User: The target is a DUF6953 family protein from Paenibacillus, possibly a single domain of it: MNAKQVAMWLYNKVLDEEVVFQYHAVREIEEKFGEKFVYINKNGNKAINEKVTKAFREINVEGKVQWDALGYKWVLMLSDDEAEDLLKKL

The starting binder is a nanobody: EVQLVESGGGLVQPGGSLRLSCAASGFISSIYQMAWFRQAPGKEREFVAESFNNGPKRYGASVVGRFTMSRDDSKNTVYLQMNSLRAEDTAVYYCAAAVRVEDDDYTHYWGQGTLVTVSS

Structure prediction before any mutation:
Amino acid sequence: MNAKQVAMWLYNKVLDEEVVFQYHAVREIEEKFGEKFVYINKNGNKAINEKVTKAFREINVEGKVQWDALGYKWVLMLSDDEAEDLLKKL
Amino acid sequence: EVQLVESGGGLVQPGGSLRLSCAASGFISSIYQMAWFRQAPGKEREFVAESFNNGPKRYGASVVGRFTMSRDDSKNTVYLQMNSLRAEDTAVYYCAAAVRVEDDDYTHYWGQGTLVTVSS
Repeated sequence: MNAKQVAMWLYNKVLDEEVVFQYHAVREIEEKFGEKFVYINKNGNKAINEKVTKAFREINVEGKVQWDALGYKWVLMLSDDEAEDLLKKL
Repeated sequence: EVQLVESGGGLVQPGGSLRLSCAASGFISSIYQMAWFRQAPGKEREFVAESFNNGPKRYGASVVGRFTMSRDDSKNTVYLQMNSLRAEDTAVYYCAAAVRVEDDDYTHYWGQGTLVTVSS
């Protein structure tokens, strides 16, 4: 399992769940893929390894998934057209 | 250093409209994320709207279709246009920003809030 494969797993998780908190993703990545994909950051908290996050940004070229820096979570974004289409069906 | 000051709160009747402003000191174009939150008495803070570095916007389910977030870079100001207001929209509204320090490191800033009361 390499960093790109872990990043793809995270990307697909956000597509499926729409909201993925970093806290939960870090725990799940460590449990499923191993300690080398997480590290202890300057604040003493476990975070996702930089090789994984770099690969994630390369996968996410269209910006469908955004990092919510205020809420510490990955969120699925809809385009303006997709959001309008969804609202019309409600 | 970024300072956020909200304004535009007040008393409005149900069905009315109100526009909140959040003036940022510094370079608003360098801000990674701007967001609006609200907190009603006795309730937890609730996400309202966010915008990522001049990109996509996201809205809370309770306000989607009624609230619109926009930005004026020449004034270092973001806005929340609130239409079709309801009593349950009554809250203190807070502006927040995440400013990127390094690739995966951010500093958070919060305004002090502006009160919106929706009442007959």

How does it sit?

Reply: The structures, and whether a change raises, lowers or preserves binding, all come from computation rather than measurement. Numbering is sequential along each chain, not by an antibody scheme.

The binder gathers around the target's strand and loop from Gln66 to Leu70. In CDR1, Tyr32 lies against target Trp67 and Ala69, while Gln33 hydrogen-bonds to Asp68 and the following backbone. In CDR2, Phe52 covers the strand and Arg58 forms a salt bridge with target Asp68. In CDR3, Tyr106 rests on target Trp67 and Ala69, Ala96, Ala98 and His108 meet Leu70, and Asp104 reaches helical Thr53 and Arg57.

This design is our first reference, meaning the best so far. Substitutions are always in the binder, and the partners they contact are in the target.

User: How do alanine 35 to isoleucine, glutamate 102 to tryptophan and tyrosine 106 to methionine affect the bound state?

Reply: It is predicted to be greatly destabilised, with no reliable pose. Ala35 and Glu102 had little contact, so losing Tyr106's ring against Trp67 and Ala69 is a plausible cause, though the added bulk could also matter.

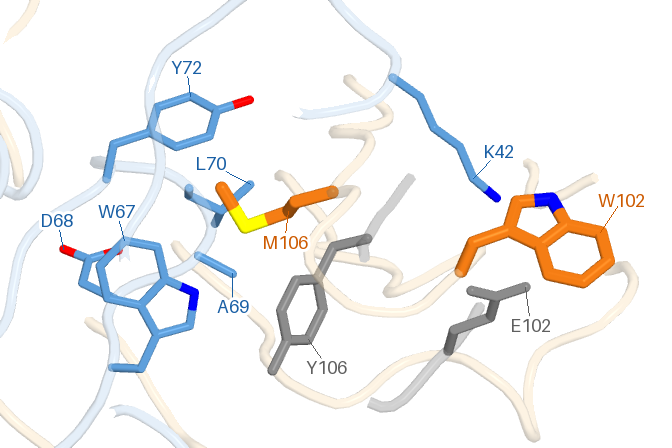
Tyrosine 106 to methionine and glutamate 102 to tryptophan overlaid near target Lys42, Trp67 and Ala69, with old side chains gray, new ones orange and target residues blue. Only one of the repeated predictions is pictured each time, with dashes for its possible hydrogen bonds; a bond that most other predictions lack is treated as absent in the text.

User: What is the expected effect of aspartate 104 to tyrosine with aspartate 105 to glutamate?

Reply: They are expected to enhance binding, and this variant becomes the reference. Position 104 trades its Arg57 salt bridge for packing against Thr53, Trp67 and Trp74, surroundings suited to an aromatic ring. The longer Glu105 hydrogen-bonds to Asn41, Asn43 and Asn45, where aspartate had no steady partner. Either or both could be responsible.

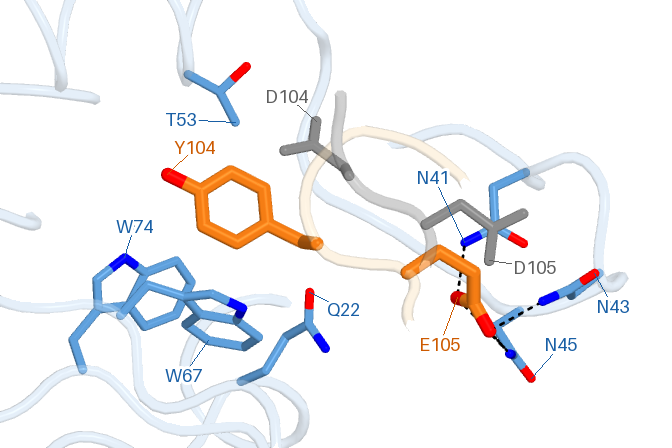
Aspartate 104 to tyrosine and aspartate 105 to glutamate overlaid near target Asn43, Thr53, Trp67 and Trp74.

User: What does phenylalanine 52 to isoleucine do to the strength of the complex?

Reply: It weakens it in the model. Phenylalanine touches Gln66 and Asp68, but the smaller isoleucine keeps only Asp68, and binder Tyr32 loses its hydrogen bond to Gln66.

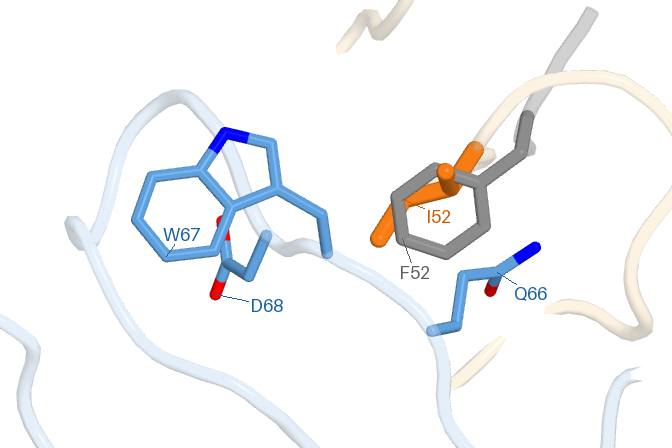
Phenylalanine 52 to isoleucine beside target Gln66, Trp67 and Asp68.

User: How would you characterise the impact of glutamate 50 to aspartate?

Reply: The modelled bound state is stabilised, making this the reference. Both acids sit near the like-charged target Asp68. A shorter side chain may ease repulsion, but the contacts show no clear gain.

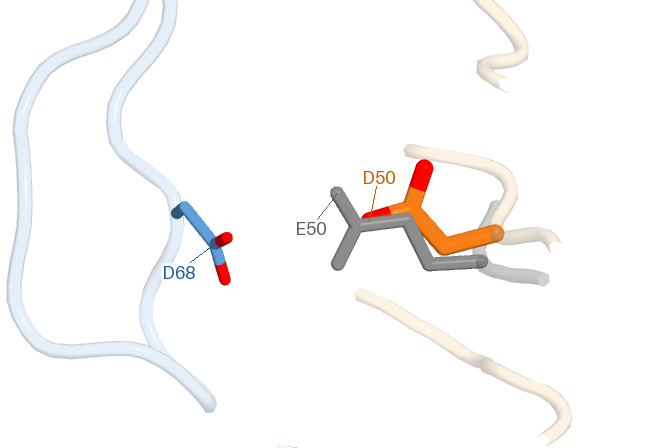
Binder glutamate 50 to aspartate near target Asp68.

User: What should I expect from glutamine 33 to asparagine with glutamate 105 to tyrosine?

Reply: Binding is expected to diminish sharply, and no convincing pose emerges. Asparagine may be too short for Gln33's hydrogen bonds to Asp68 and the Ala69 and Leu70 backbone, while tyrosine replaces the carboxylate serving Asn41 and Asn43.

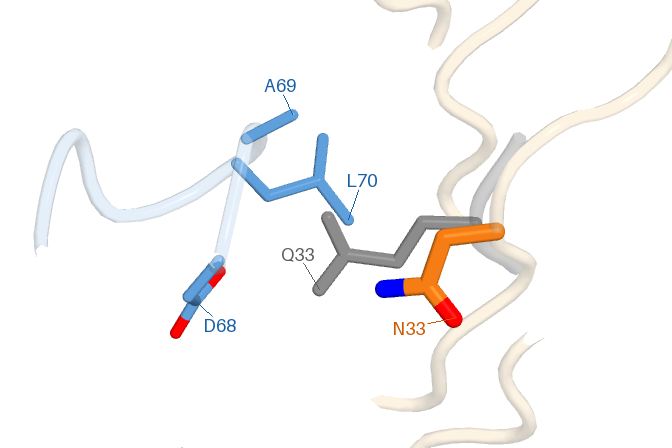
Glutamine 33 to asparagine overlaid beside target Asp68, Ala69 and Leu70.

User: What do tyrosine 32 to asparagine and tyrosine 106 to tryptophan do to the complex?

Reply: They weaken it greatly in the prediction. Trp106 retains the packing on Trp67 and Ala69, but Asn32 keeps none of tyrosine's packing or hydrogen bonds. That makes position 32 the likelier cause.

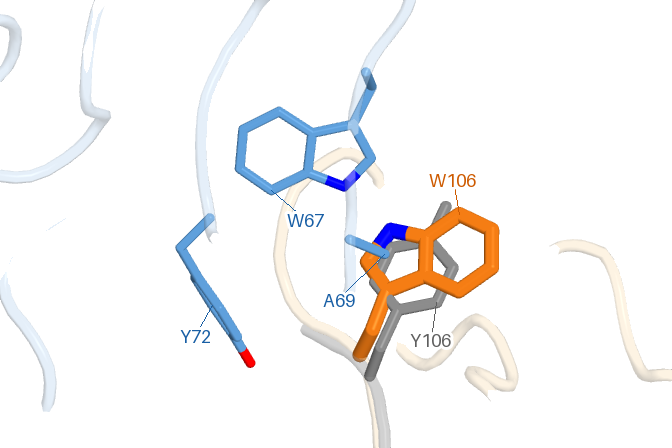
Tyrosine 106 to tryptophan beside target Trp67, Ala69 and Tyr72.

User: With binder Asp50 in place, how does phenylalanine 52 to isoleucine affect the bound state?

Reply: It is again predicted to be destabilised. Isoleucine touches both Gln66 and Asp68 this time, yet binder Tyr32 and Asn54 lose their hydrogen bonds to Gln66. The ring may help position those neighbours.

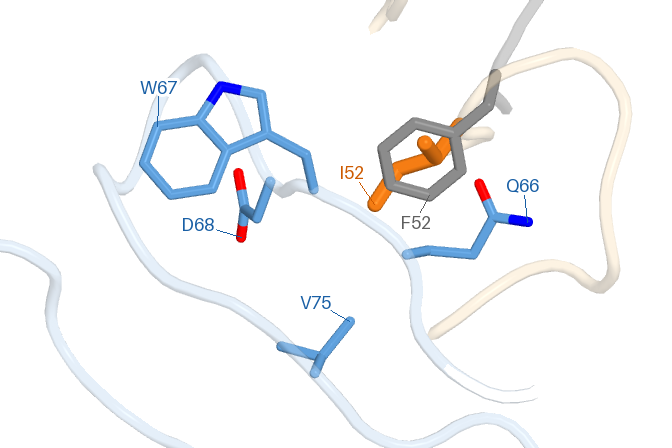
Phenylalanine 52 to isoleucine near target Gln66, Asp68 and Val75.

User: What is the expected effect of tyrosine 32 to arginine, phenylalanine 52 to leucine and aspartate 103 to glutamate?

Reply: They are expected to diminish binding. Arg32 finds no steady partner and Leu52 only grazes the strand. Glu103 keeps the Arg57 salt bridge and adds a hydrogen bond to Thr53, apparently too little to compensate.

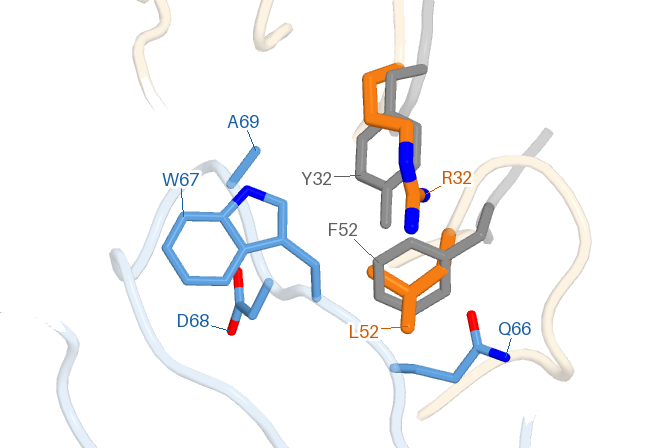
Phenylalanine 52 to leucine and tyrosine 32 to arginine along target Gln66 to Ala69.

User: What do alanine 98 to isoleucine and glutamate 102 to leucine do to its strength?

Reply: They weaken the modelled complex severely, leaving its pose uncertain. Ala98 already meets Leu70, so isoleucine may crowd it. Glu102 only brushes Tyr39 and Lys42, but losing its charge could contribute.

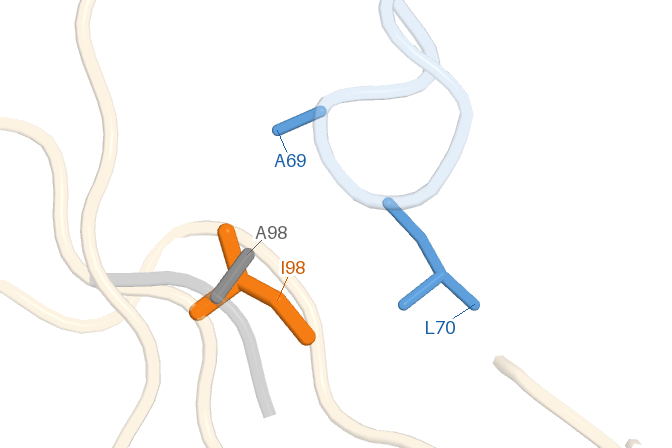
Alanine 98 to isoleucine beside target Ala69 and Leu70.

User: How does the bound state respond to arginine 58 to aspartate with tyrosine 104 to arginine?

Reply: It is predicted to be strongly destabilised, without a dependable pose. Position 58 swaps a salt bridge with Asp68 for likely repulsion, and a positive charge replaces the ring lying against Trp67 and Trp74.

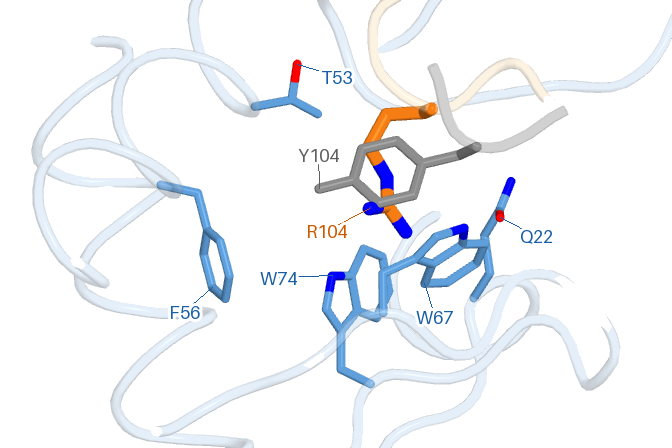
Tyrosine 104 to arginine near target Thr53, Trp67 and Trp74.

User: What is the expected effect of proline 56 to histidine?

Reply: It is expected to have essentially no effect, so the reference stands. Histidine hydrogen-bonds to Gln66 and rests on Met77, both of which proline only skims. Added contacts evidently need not bring a gain.

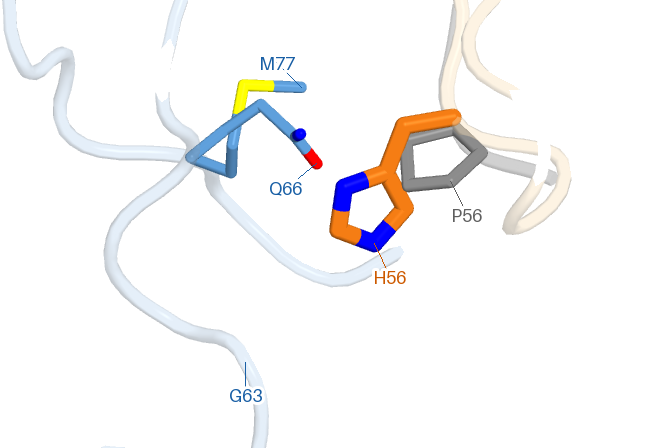
Proline 56 to histidine near target Gly63, Gln66 and Met77.

User: What does tyrosine 106 to methionine alone do to the complex?

Reply: It weakens it greatly in the model. Methionine keeps Ala69 but loses Trp67, and binder Asn54 loses its hydrogen bond to Gln66. This isolated substitution suggests that a broad ring against Trp67 matters.

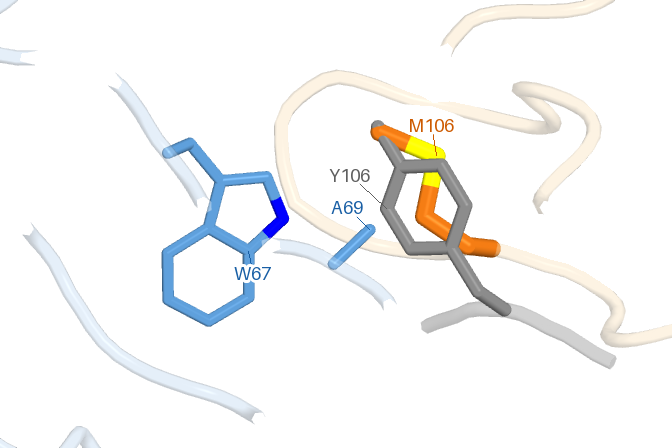
Tyrosine 106 to methionine beside target Trp67 and Ala69.

User: How would you characterise phenylalanine 52 to isoleucine, proline 56 to arginine and arginine 58 to serine together?

Reply: The bound state is predicted to be stabilised, and all three pass into the new reference. Arg56 lies along Gln66 and Met77, hydrogen-bonding to Gln66 and the Gly63 backbone. Ser58 gives up the Asp68 salt bridge but also removes a positive charge near Lys73. Ile52 touches only Gln66, and binder Glu102 now engages Tyr39 and Asn41. Since Ile52 alone is unfavourable, the benefit probably depends on its companions.

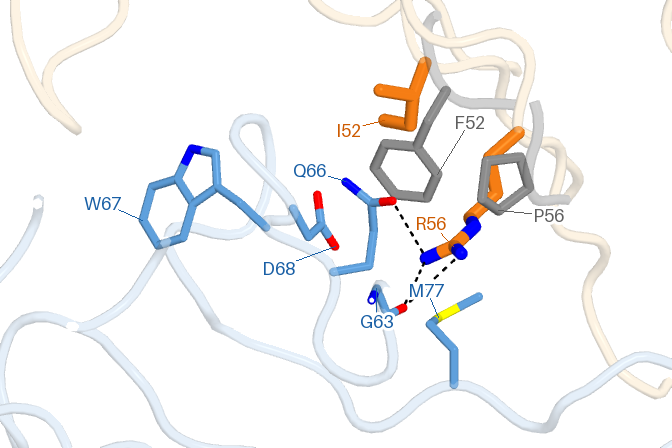
Proline 56 to arginine and phenylalanine 52 to isoleucine near target Gly63, Gln66 and Met77.

User: What should I expect from tyrosine 106 to phenylalanine with histidine 108 to tyrosine?

Reply: Binding is expected to fall steeply, with no trustworthy pose. Position 106 loses only its hydroxyl, while the larger Tyr108 may disrupt histidine's hydrogen bond to the Ala69 backbone and its fit against Leu70 and Tyr72. Their effects cannot be separated.

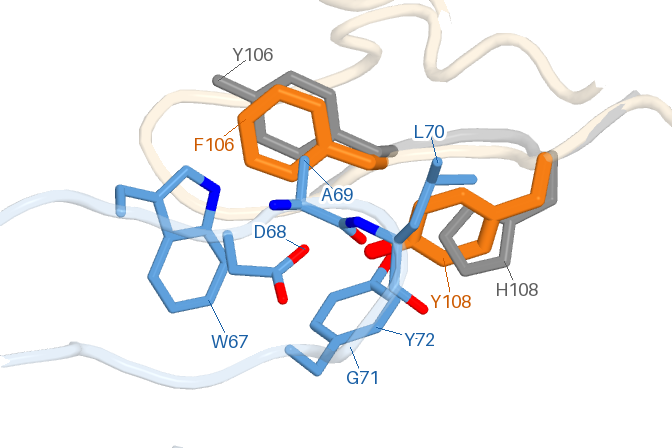
Histidine 108 to tyrosine and tyrosine 106 to phenylalanine overlaid near target Trp67, Ala69, Leu70 and Tyr72.

User: What do tyrosine 32 to serine, alanine 96 to phenylalanine and tyrosine 104 to alanine do to the complex?

Reply: They are predicted to weaken it drastically, and no clear pose remains. Both tyrosine rings leave Trp67, while phenylalanine may be too bulky where alanine meets Leu70.

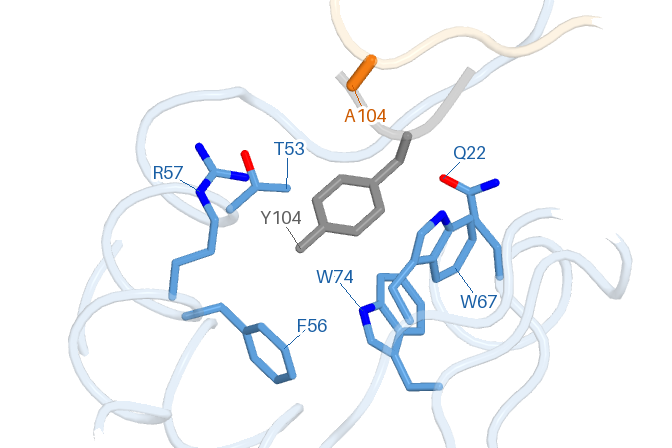
Tyrosine 104 to alanine overlaid near target Thr53, Trp67 and Trp74.

User: How do arginine 56 to tyrosine, tyrosine 104 to isoleucine and tyrosine 106 to phenylalanine affect the bound state?

Reply: It is heavily destabilised in the prediction. Tyr56 keeps Met77 but loses arginine's hydrogen bonds, and Ile104 keeps Thr53 but misses both tryptophans. Phe106 still covers Trp67 and Ala69, though without the backbone hydrogen bond to Tyr72, so the other two look more costly.

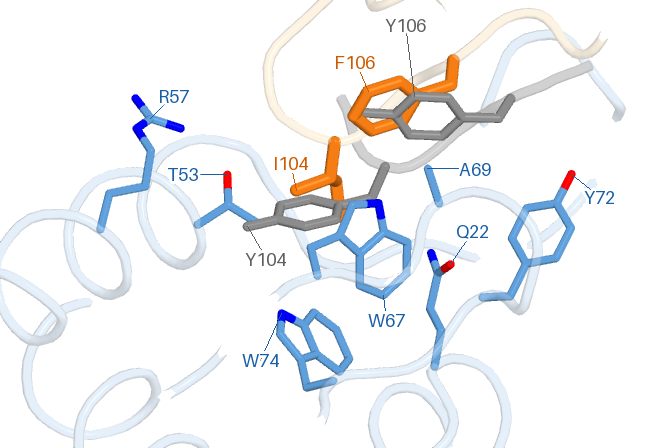
Tyrosine 104 to isoleucine and tyrosine 106 to phenylalanine near target Thr53, Trp67, Ala69 and Trp74.

User: What is the expected effect of alanine 96 to aspartate with glutamate 102 to aspartate?

Reply: They are expected to diminish binding greatly, leaving the pose unresolved. Asp96 puts a charge where alanine meets hydrophobic Leu70, and Asp102 may fall short of glutamate's hydrogen bonds to Tyr39 and the Lys42 backbone.

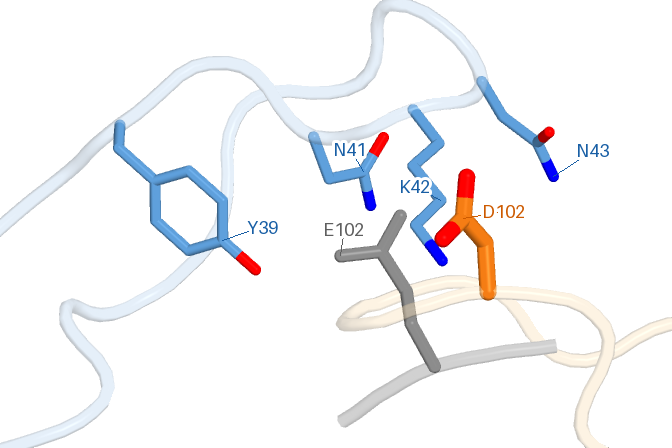
Glutamate 102 to aspartate overlaid near target Tyr39, Asn41 and Lys42.

User: What do alanine 97 to serine, valine 101 to isoleucine and histidine 108 to asparagine do to its strength?

Reply: They weaken the modelled complex considerably. Positions 97 and 101 have little contact before or after. Asn108 keeps Leu70 and hydrogen-bonds to Tyr72, but loses histidine's bond to the Ala69 backbone and its packing on Tyr72. Binder Glu102 and Tyr106 also shed contacts, suggesting a wider CDR3 disturbance.

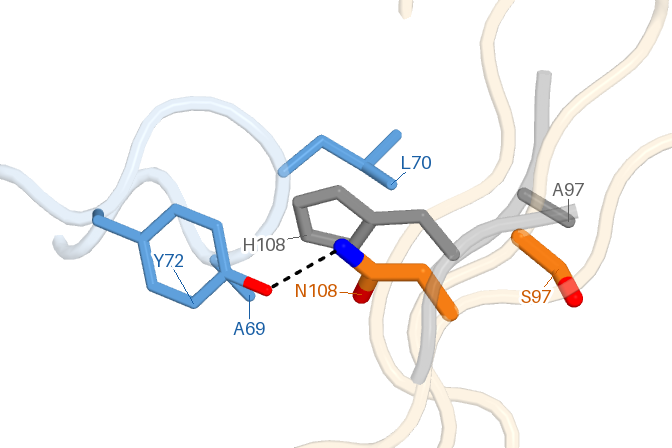
Histidine 108 to asparagine and alanine 97 to serine beside target Ala69, Leu70 and Tyr72.

User: How would you characterise the impact of aspartate 103 to lysine?

Reply: The bound state is predicted to be severely destabilised, with no credible pose. Aspartate hydrogen-bonds to Thr53 and pairs with Arg57. Lysine would probably repel that arginine, outweighing any attraction to the target's nearby Glu50.

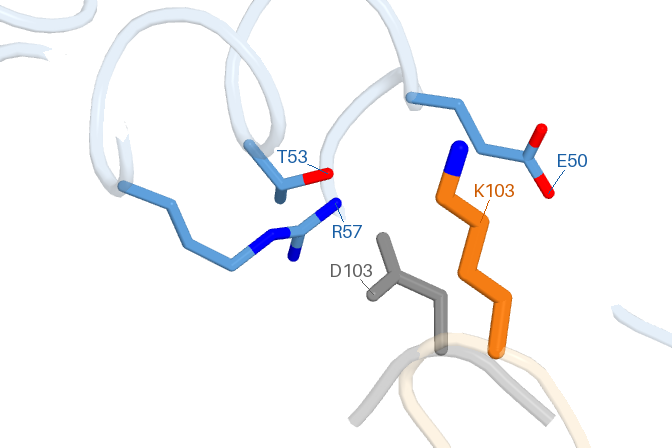
Aspartate 103 to lysine overlaid near target Glu50, Thr53 and Arg57.

User: Which design is best overall, and what does this target want?

Reply: The best carries Asp50, Ile52, Arg56, Ser58, Tyr104 and Glu105. It is predicted to bind far better than the start, with a confidently modelled interface: EVQLVESGGGLVQPGGSLRLSCAASGFISSIYQMAWFRQAPGKEREFVADSINNGRKSYGASVVGRFTMSRDDSKNTVYLQMNSLRAEDTAVYYCAAAVRVEDYEYTHYWGQGTLVTVSS

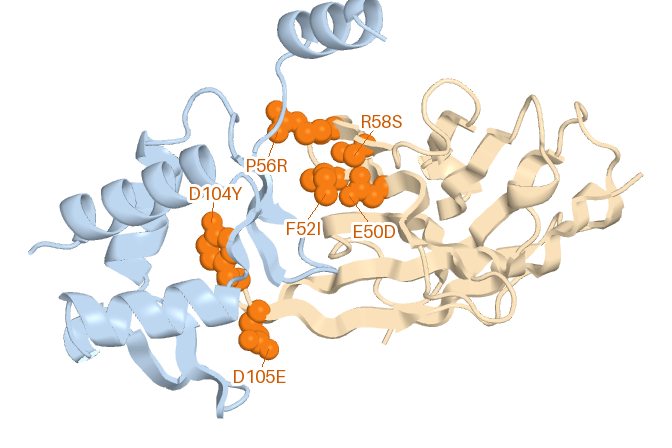
The final complex, with the target pale blue, the binder pale orange and side chains differing from the start as orange spheres.

The predictions favor aromatic rings at binder positions 32, 104 and 106 around target Trp67, with Tyr104 also reaching Trp74. At the target's Ala69 and Leu70 loop, they favor keeping Gln33 and His108 for backbone hydrogen bonds, and small alanines at 96 and 98.

Along the polar edge, they favor an acid at 103 facing target Arg57, and glutamates at 102 and 105 reaching the stretch from Tyr39 to Asn45. In CDR2, they prefer Asp50 to glutamate, and Arg56 across target Gln66 and Met77, together with Ile52 and Ser58.

They argue against removing the rings around Trp67, adding bulk or charge against Leu70, making binder position 103 positive, or replacing Phe52 with isoleucine on its own. Many of these preferences rest on combined substitutions, so the most direct evidence concerns binder positions 50, 52, 103 and 106.